# A minibinder for a nucleotidyltransferase domain-containing protein

The target is a nucleotidyltransferase domain-containing protein from a Deltaproteobacteria bacterium.

Target sequence: MESALLRTRLARALEAHGDVELALLFGSRARGDAGPSSDIDVAVIGRSIDAIGLAIELTDAIGIPVDVVDLSGDPPLALLLAVLHDGIKINEGRPGAYGRFLARSLMVLETDLPAHRAMQRAFIRRVAARGLSGGR

Starting binder: SYEDLSEEELEKLSENFSLAKKYFRVAMRIIEMDKEIKNKEYRLIKLDEYQGVVDYLREEAKKVKNEEEKKLAEGILKYLEKYIKTKKKELLS

Predicted structure:
Amino acid sequence: MESALLRTRLARALEAHGDVELALLFGSRARGDAGPSSDIDVAVIGRSIDAIGLAIELTDAIGIPVDVVDLSGDPPLALLLAVLHDGIKINEGRPGAYGRFLARSLMVLETDLPAHRAMQRAFIRRVAARGLSGGR
Amino acid sequence: SYEDLSEEELEKLSENFSLAKKYFRVAMRIIEMDKEIKNKEYRLIKLDEYQGVVDYLREEAKKVKNEEEKKLAEGILKYLEKYIKTKKKELLS
Repeated sequence: MESALLRTRLARALEAHGDVELALLFGSRARGDAGPSSDIDVAVIGRSIDAIGLAIELTDAIGIPVDVVDLSGDPPLALLLAVLHDGIKINEGRPGAYGRFLARSLMVLETDLPAHRAMQRAFIRRVAARGLSGGR
Repeated sequence: SYEDLSEEELEKLSENFSLAKKYFRVAMRIIEMDKEIKNKEYRLIKLDEYQGVVDYLREEAKKVKNEEEKKLAEGILKYLEKYIKTKKKELLS
């Protein structure tokens, strides 16, 4: 399934979910290097997210397994970095939500010590080359 | 004034200010991430999304009280915006 069609179908499935303020496609499907058997990685931000329920609904709508990760609150750093590097917007429940998310996340990441930033950059390069599911 | 400064000049000046330093580091991170992207269609999408960062930070910069820091922050954002526009033009040509 082509990335643009995939994002359109995901956006339509998410229309009924007002609790989702931002949804992103990430990983190999976002980069355009997915194989036919690759899972679909979706990140969401919002209020009271039911990530498991969303994964079930999106899988049913798409016909390919969808993994949903909740970035609300304080997500694991490795996950945040992967989404920051290769995420593509599916849905903005609020105008400008993605620009705000990306800007604020990068601002936080760049307040750390230089050694920490170097480690983060090396990790992002590895994830961009292989994807989270493949590069762990 | 700050719109014409080199990357090195912006780096040096930004070290004197907390917010401008962060803006400069974010700009450099975005440029670094862009250089790592190999897929053309994906890169074009990401460049549009990076413009969203510029738009957001430009609005935040209006709130900066220190006038010199505000001007420097705007200069950094213009530097990043010029980079984005240049790379999109190169990819579409």

Every structure here is a model, and every verdict on binding is a prediction drawn from it, not a measurement.

## The contacts at target Tyr98 and Glu110

Our baseline, the best design so far, is the starting binder. Its Glu49, in helix 3, rests against target Tyr98 and hydrogen-bonds to that residue and the backbone of target Lys89. Is predicted binding lower or higher after p.Glu49Lys? Far lower. The model cannot place this mutant reliably on the target. Lysine cannot accept hydrogen bonds as the carboxylate does, and its positive charge may suit the site poorly.

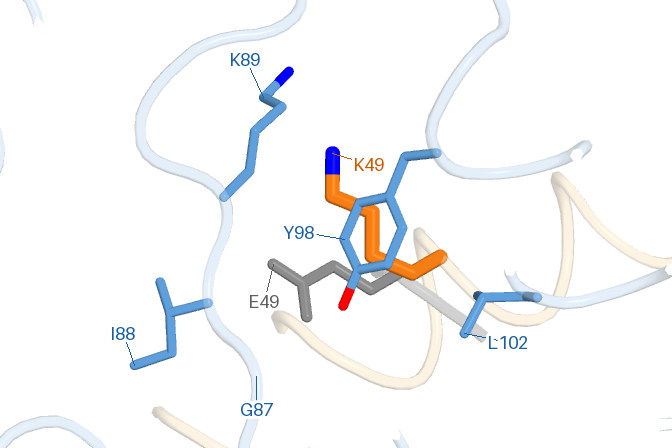
The site of p.Glu49Lys, with the old side chain gray, the new one orange, and target residues, including Lys89 and Tyr98, blue. Only one of the repeated predictions is pictured each time, with dashes for its possible hydrogen bonds; the description keeps to bonds found in a majority of the models.

Binder Glu36, in helix 2, only grazes target His85, as Gly52 in helix 3 does target Gly99. Does p.Glu36Gln with p.Gly52Ser give better predicted affinity than the baseline has? No, poorer. Gln36 leans on target Ala128, Ser52 still grazes Gly99, and binder Tyr56 now meets Gly99 too. These contacts do not explain the decline.

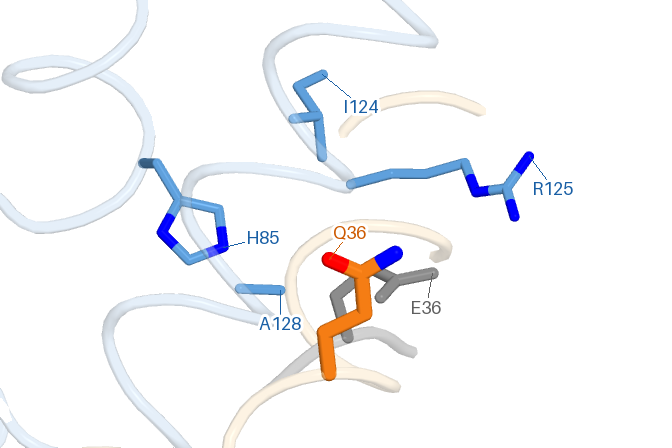
The replacement p.Glu36Gln near target His85 and Ala128.

Binder Arg25, in helix 2, lies against target Glu110 and hydrogen-bonds to its backbone, while Glu49 holds target Lys89 and Tyr98. Is modelled binding impaired by p.Arg25Trp with p.Glu49Ile? Yes, severely, and no dependable complex emerges. Trading charged side chains for hydrophobic ones at two polar sites is the likely trouble, though we cannot divide the blame.

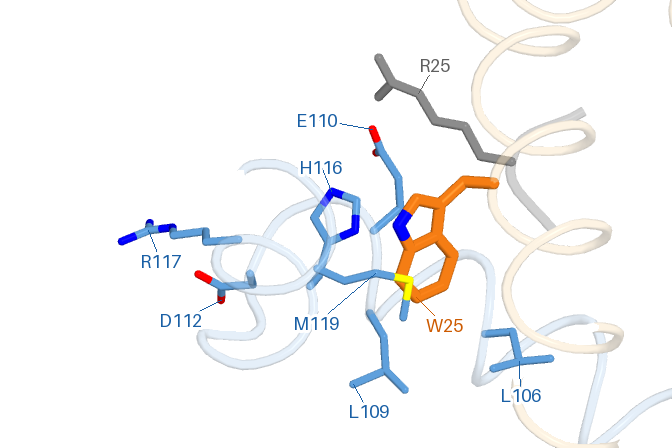
The replacement p.Arg25Trp, with target Leu106, Glu110 and Arg117.

Also in helix 2, binder Tyr23 packs against target Met107, and Arg29 forms a salt bridge with target Glu110. Is computed binding lower or higher after p.Tyr23His and p.Arg29Gln? Much lower. His23 finds no lasting contact. Gln29 hydrogen-bonds to Glu110 and the backbone of target Leu106, but cannot pair charges, and binder Arg25, Val26 and Val53 each lose a contact. Either the missing packing or the missing salt bridge could be responsible.

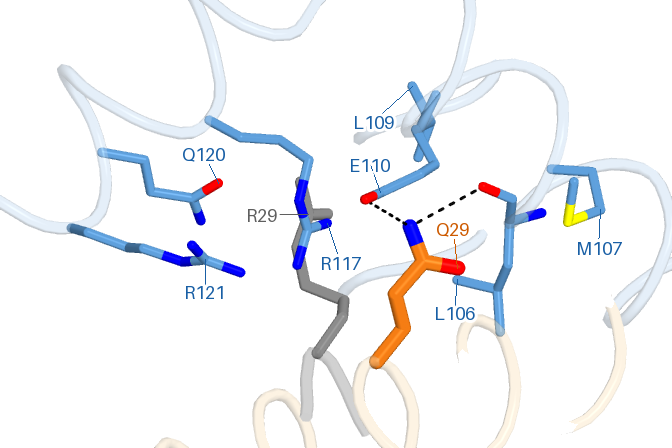
The replacement p.Arg29Gln beside target Leu106 and Glu110.

## Helix 3 along target Ile88

Binder Asn16, in helix 1, has no stable partner on the target. Tyr42, in helix 3, covers target Ala30, Arg31, Asp86 and Ile88 and hydrogen-bonds to the backbone of His85 and Asp86. Does p.Asn16Ser with p.Tyr42Glu improve the predicted affinity? No, it is about equal, and we keep the baseline. Neither new residue holds on to the target, so the tyrosine seems to contribute less than its many contacts suggest.

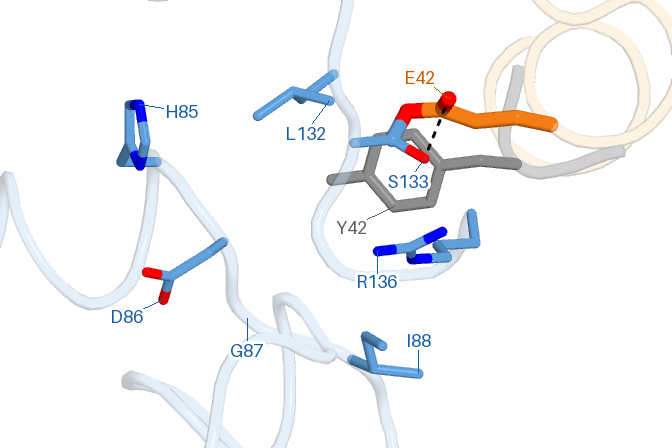
The replacement p.Tyr42Glu, with target His85, Asp86 and Ile88.

Return to binder Glu49, bonded to target Lys89 and Tyr98, and add Glu74 in helix 4, which makes no regular target contact. Is predicted binding impaired by p.Glu49Asp with p.Glu74Lys? Not at all; it is enhanced, and both replacements enter the baseline. Asp49 still touches Tyr98 but gives up both hydrogen bonds, Lys74 stays clear of the target, and binder Tyr50 and Leu57 each shed a contact. The contacts offer no reason for the gain, and neither replacement can claim it alone.

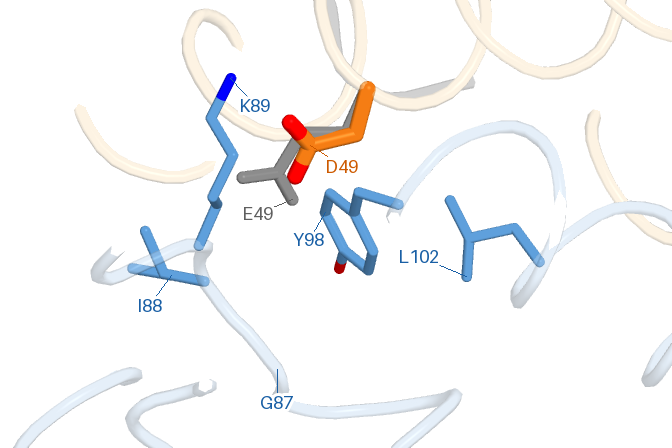
The replacement p.Glu49Asp beside target Lys89 and Tyr98.

Binder Ile30, in helix 2, sits on target Leu106, and Asp49 on target Tyr98. Is modelled binding lower or higher after p.Ile30Asn and p.Asp49Glu? Far lower, with no trustworthy placement of the binder. Since glutamate served at 49 in the starting design, suspicion falls on Asn30, a polar amide where a hydrophobic side chain met a leucine.

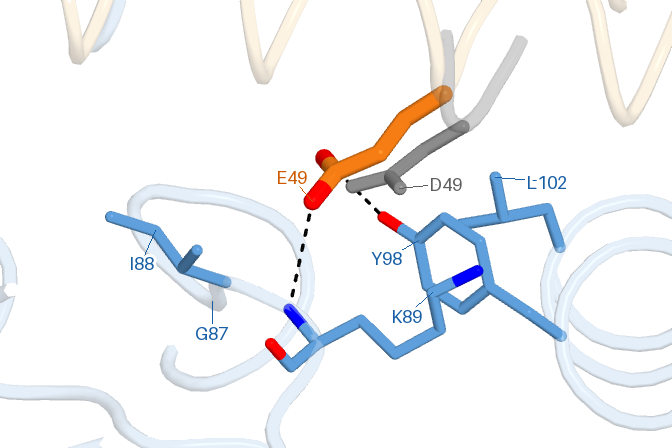
The replacement p.Asp49Glu, with target Ile88, Lys89 and Tyr98.

Binder Lys22, in helix 2, lies along target Met107, and Asp49 again touches target Tyr98. Do p.Lys22Phe and p.Asp49Ile give better computed affinity than the baseline has? No, far poorer, and the docking is again uncertain. Isoleucine at 49 has now appeared in two heavy losses, which suggests that the site prefers a polar group, although the ring at 22 may also cost something.

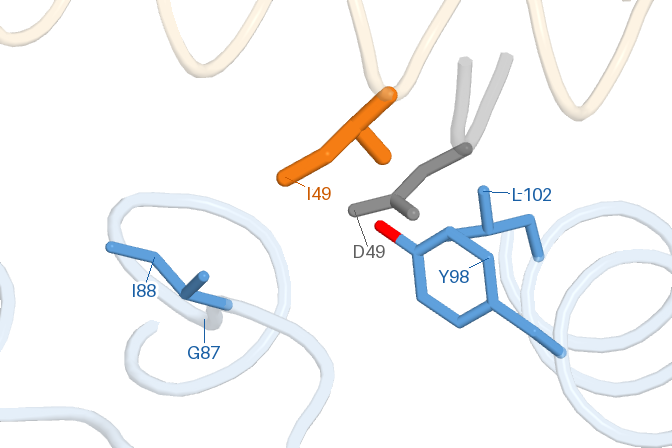
The replacement p.Asp49Ile near target Ile88 and Tyr98.

Take those same binder residues, on target Met107 and Tyr98. Is predicted binding impaired by p.Lys22Ile with p.Asp49Glu? No, it is preserved, and the baseline stands. Ile22 keeps the Met107 contact, while Glu49 touches target Ile88 and Tyr98 and regains the backbone bond to Lys89. Either acid therefore seems acceptable at 49, which strengthens the earlier case against Asn30.

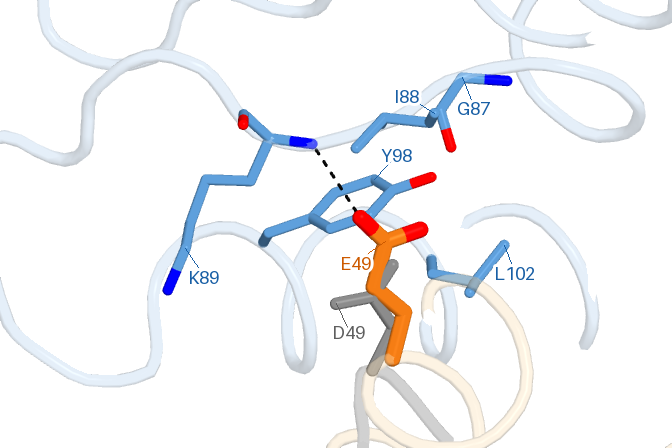
The replacement p.Asp49Glu among target Ile88, Lys89 and Tyr98.

Binder Tyr42 currently packs against target Ala30, Asp86 and Ile88, with hydrogen bonds to the backbone of His85 and Asp86. Is expected binding lower or higher after p.Tyr42Asn alone? Higher, so Asn42 joins the baseline. It hydrogen-bonds to the Ala30 backbone and still touches Ile88, and binder Tyr50 recovers its contact with target Leu102. Perhaps a compact polar group at this end lets helix 3 settle better.

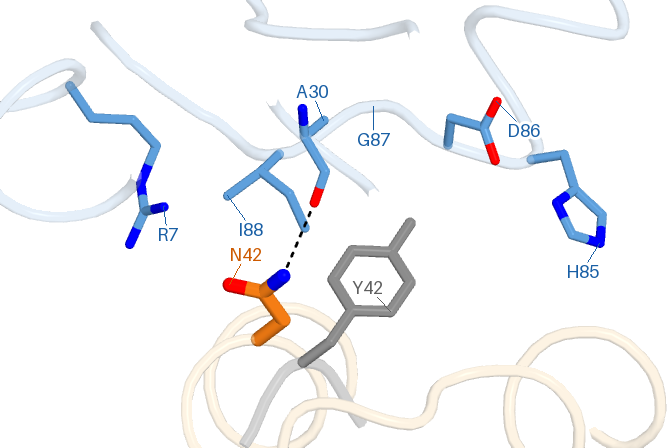
The replacement p.Tyr42Asn, with target Ala30, Asp86 and Ile88.

## Helix 2 over target Leu106 and Met107

Binder Ile30 rests on target Leu106, and Glu36 now lies against target Ala128. Does shortening both, with p.Ile30Val and p.Glu36Asp, improve the predicted affinity? No, it stays about equal, so neither is kept. Val30 just brushes Leu106, Asp36 scarcely reaches target His85 and Ala128, and binder Val26 picks up target Glu110. Recalling the asparagine, we can infer that hydrophobic character at 30 matters more than exact size.

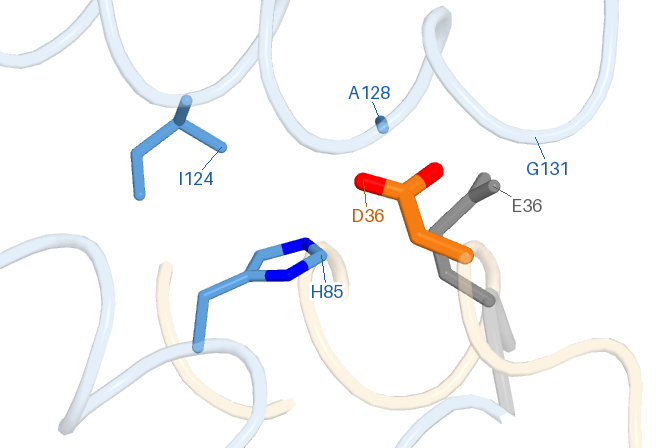
The replacement p.Glu36Asp near target His85 and Ala128.

Binder Lys22 still runs along target Met107. Is computed binding impaired by p.Lys22Arg? No, it is preserved, and the baseline keeps its lysine. Arg22 holds the contact and adds a hydrogen bond to the Met107 backbone, while binder Lys21 and Arg25 form salt bridges with target Asp112. Such exposed polar links may gain little over the bonds to water that they replace.

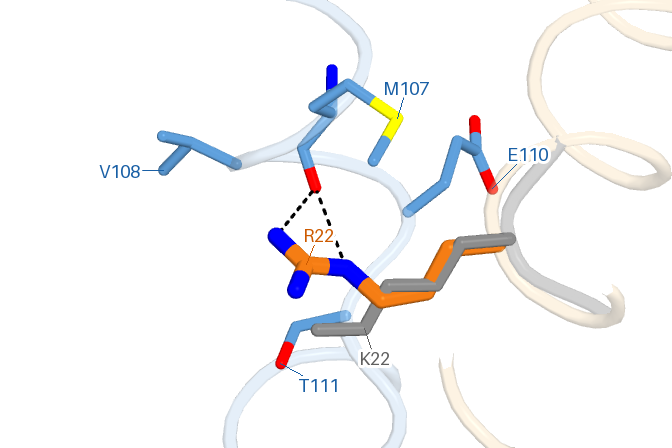
The replacement p.Lys22Arg beside target Met107, Glu110 and Thr111.

## The length of helix 3 and its neighbours

In helix 3, binder Lys46 packs against target Ile88 and hydrogen-bonds to Tyr98 and the Gly87 backbone. Further along, Leu57 covers target Ala103 and Met107. Is predicted binding lower or higher after p.Lys46Gly and p.Leu57Lys? Far lower; the model settles on no convincing arrangement. Glycine removes the side-chain bonds and tends to loosen a helix, while lysine brings charge to a hydrophobic patch. Either might suffice.

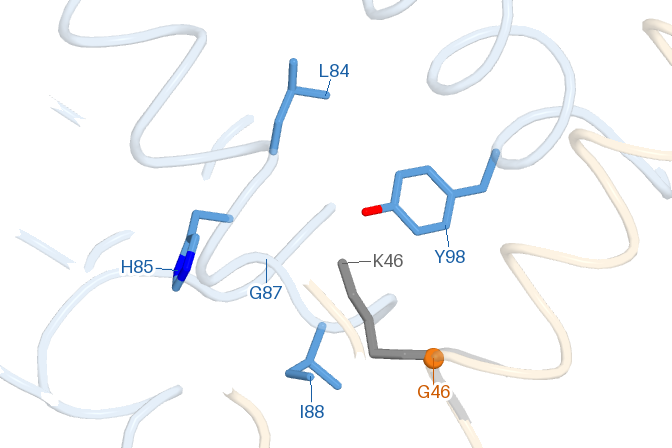
The replacement p.Lys46Gly, laid onto the earlier design's pose, with target Gly87, Ile88 and Tyr98.

Binder Tyr50, in the middle of helix 3, touches only target Leu102. Does p.Tyr50Met give better modelled affinity than the baseline has? No, much poorer. Met50 makes no persistent target contact, and binder Met33 loses target Leu106. The rigid ring probably fills space and supports nearby packing in a way that a flexible chain cannot.

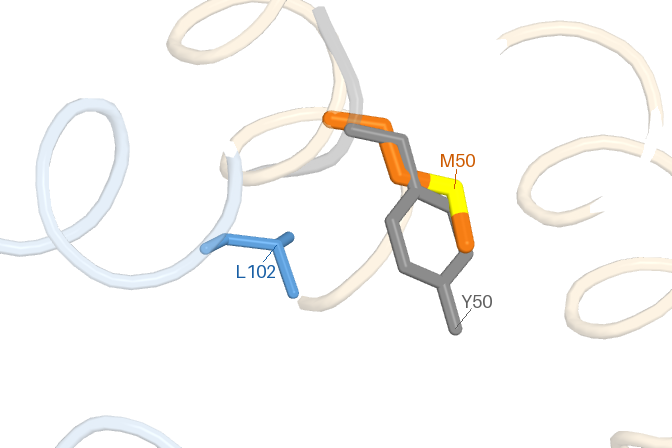
The replacement p.Tyr50Met opposite target Leu102.

Binder Tyr23 meets target Met107, and Lys46 engages target Gly87, Ile88 and Tyr98. Is predicted binding impaired by p.Tyr23Phe with p.Lys46Arg? No, it is preserved, and the baseline is unchanged. Phe23 keeps the Met107 contact, so the hydroxyl appears dispensable. Arg46 retains the lysine's partners and adds backbone bonds to target Leu84 and His85, suggesting that either long, basic side chain will do.

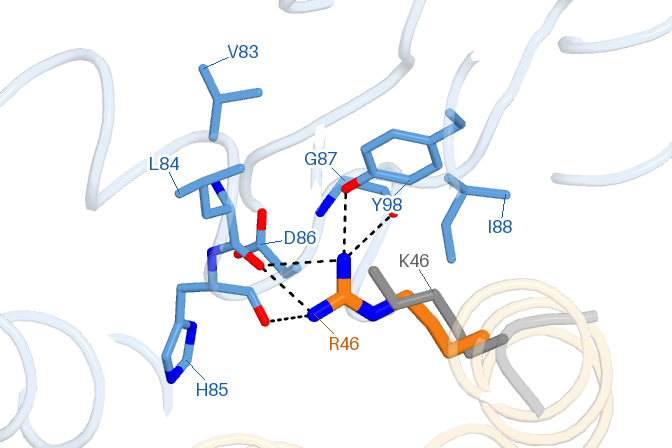
The replacement p.Lys46Arg, with target Leu84, His85, Gly87 and Tyr98.

Binder Lys22 lies on target Met107, while Asn42 touches target Ile88 and bonds to the Ala30 backbone. Is computed binding lower or higher after p.Lys22Tyr and p.Asn42Tyr? Much lower. Tyr22 reaches target Met107 and Thr111, and Tyr42 restores its backbone bonds to target His85 and Asp86, but binder Tyr50 again loses target Leu102. Undoing the gain at 42 probably explains part of the fall. Both mutants with a ring at 22 have also fared badly, though neither isolates it.

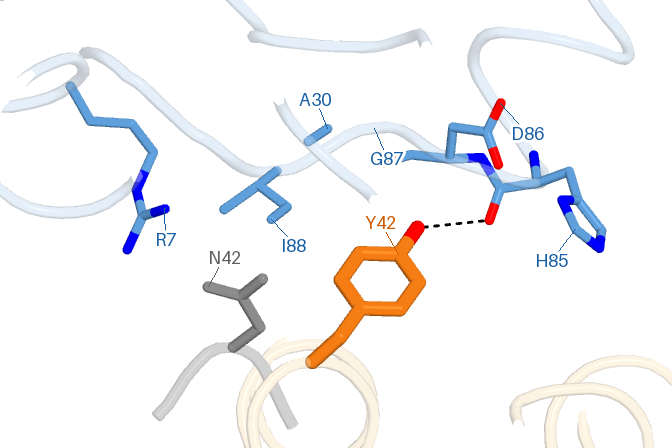
The replacement p.Asn42Tyr, with target Ala30, His85, Asp86 and Ile88.

Start again from binder Lys22 on target Met107 and Asn42 on target Ala30 and Ile88. Does p.Lys22Arg with p.Asn42His give better predicted affinity? Yes, better, and both pass into the baseline. Arg22 bonds to the Met107 backbone. His42 nestles against target Ala30, Arg31 and Asp86 and hydrogen-bonds to the Asp86 backbone. Because Arg22 alone made no real difference, His42 is the likelier source, perhaps offering a ring's packing with less bulk than tyrosine.

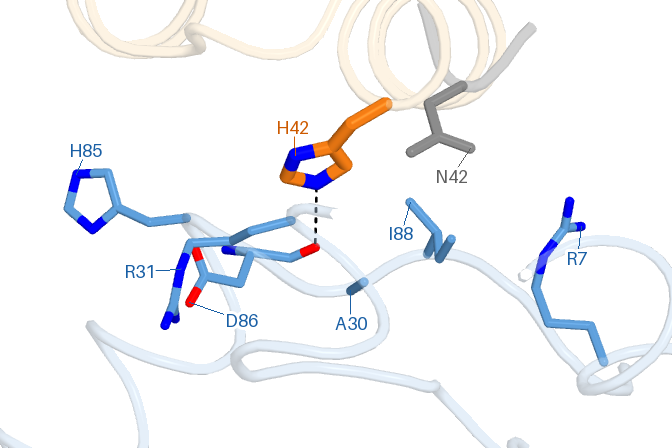
The replacement p.Asn42His among target Ala30, Arg31 and Asp86.

Binder Asn39, in the loop before helix 3, touches target Arg31, and Asp49 touches target Tyr98. Is modelled binding impaired by p.Asn39Gln with p.Asp49Gln? Yes, impaired, and neither is kept. Gln39 shifts to target Gly32, while Gln49 hydrogen-bonds to Tyr98 and the backbone of target Gly87 and Lys89. Those added bonds may fail to make up for the lost negative charge, or the loop replacement may be the cost.

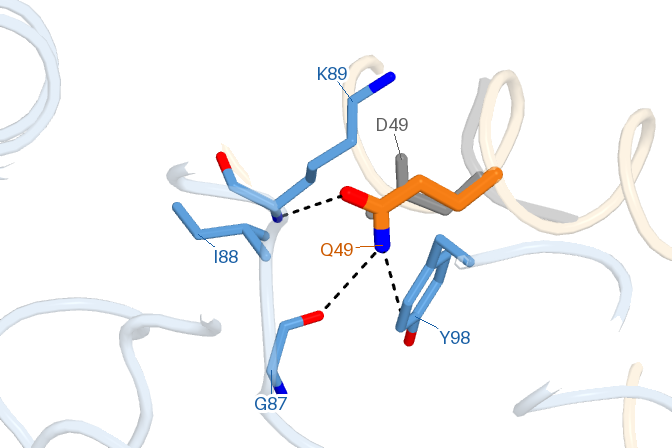
The replacement p.Asp49Gln, with target Gly87, Lys89 and Tyr98.

## The whole interface

The best design overall carries p.Lys22Arg, p.Tyr42His, p.Glu49Asp and p.Glu74Lys. It is predicted to bind far better than the starting binder, and its interface is modelled with confidence.

Final binder: SYEDLSEEELEKLSENFSLAKRYFRVAMRIIEMDKEIKNKEHRLIKLDDYQGVVDYLREEAKKVKNEEEKKLAKGILKYLEKYIKTKKKELLS

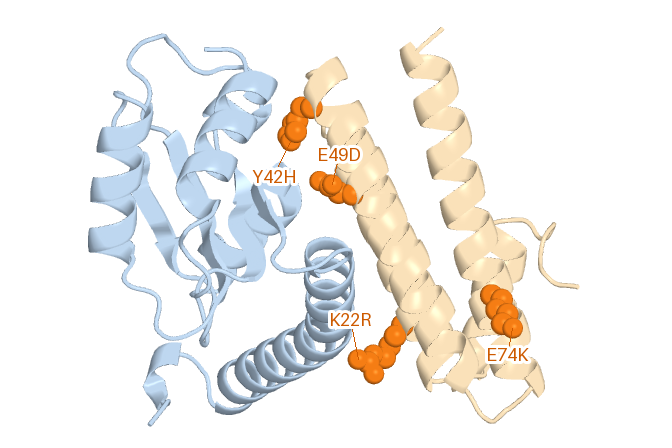
The final complex, with the target pale blue, the binder pale orange, and side chains that differ from the start as orange spheres.

What does this target want? The predictions favor a hydrophobic face, built from binder helices 2 and 3, over target Leu102, Ala103, Leu106 and Met107. That means tyrosine at binder position 50, tyrosine or phenylalanine at 23, and isoleucine or valine at 30, supported by Val26, Met33, Val53, Tyr56 and Leu57.

Around that face, they favor an acid at binder position 49 beside target Tyr98, and lysine or arginine at 46 to reach the target backbone near Gly87. Position 42 does best with a compact polar residue, histidine or asparagine, near target Ala30. Binder Arg25 and Arg29 are worth keeping beside target Glu110, and position 22 accepts lysine, arginine or isoleucine.

The clearest things to avoid are lysine at binder position 49 and methionine at 50. Paired replacements also warn, less certainly, against isoleucine at 49, aromatic rings at 22, asparagine at 30, glycine at 46 and lysine at 57. Extra hydrogen bonds alone are a poor guide to predicted affinity here.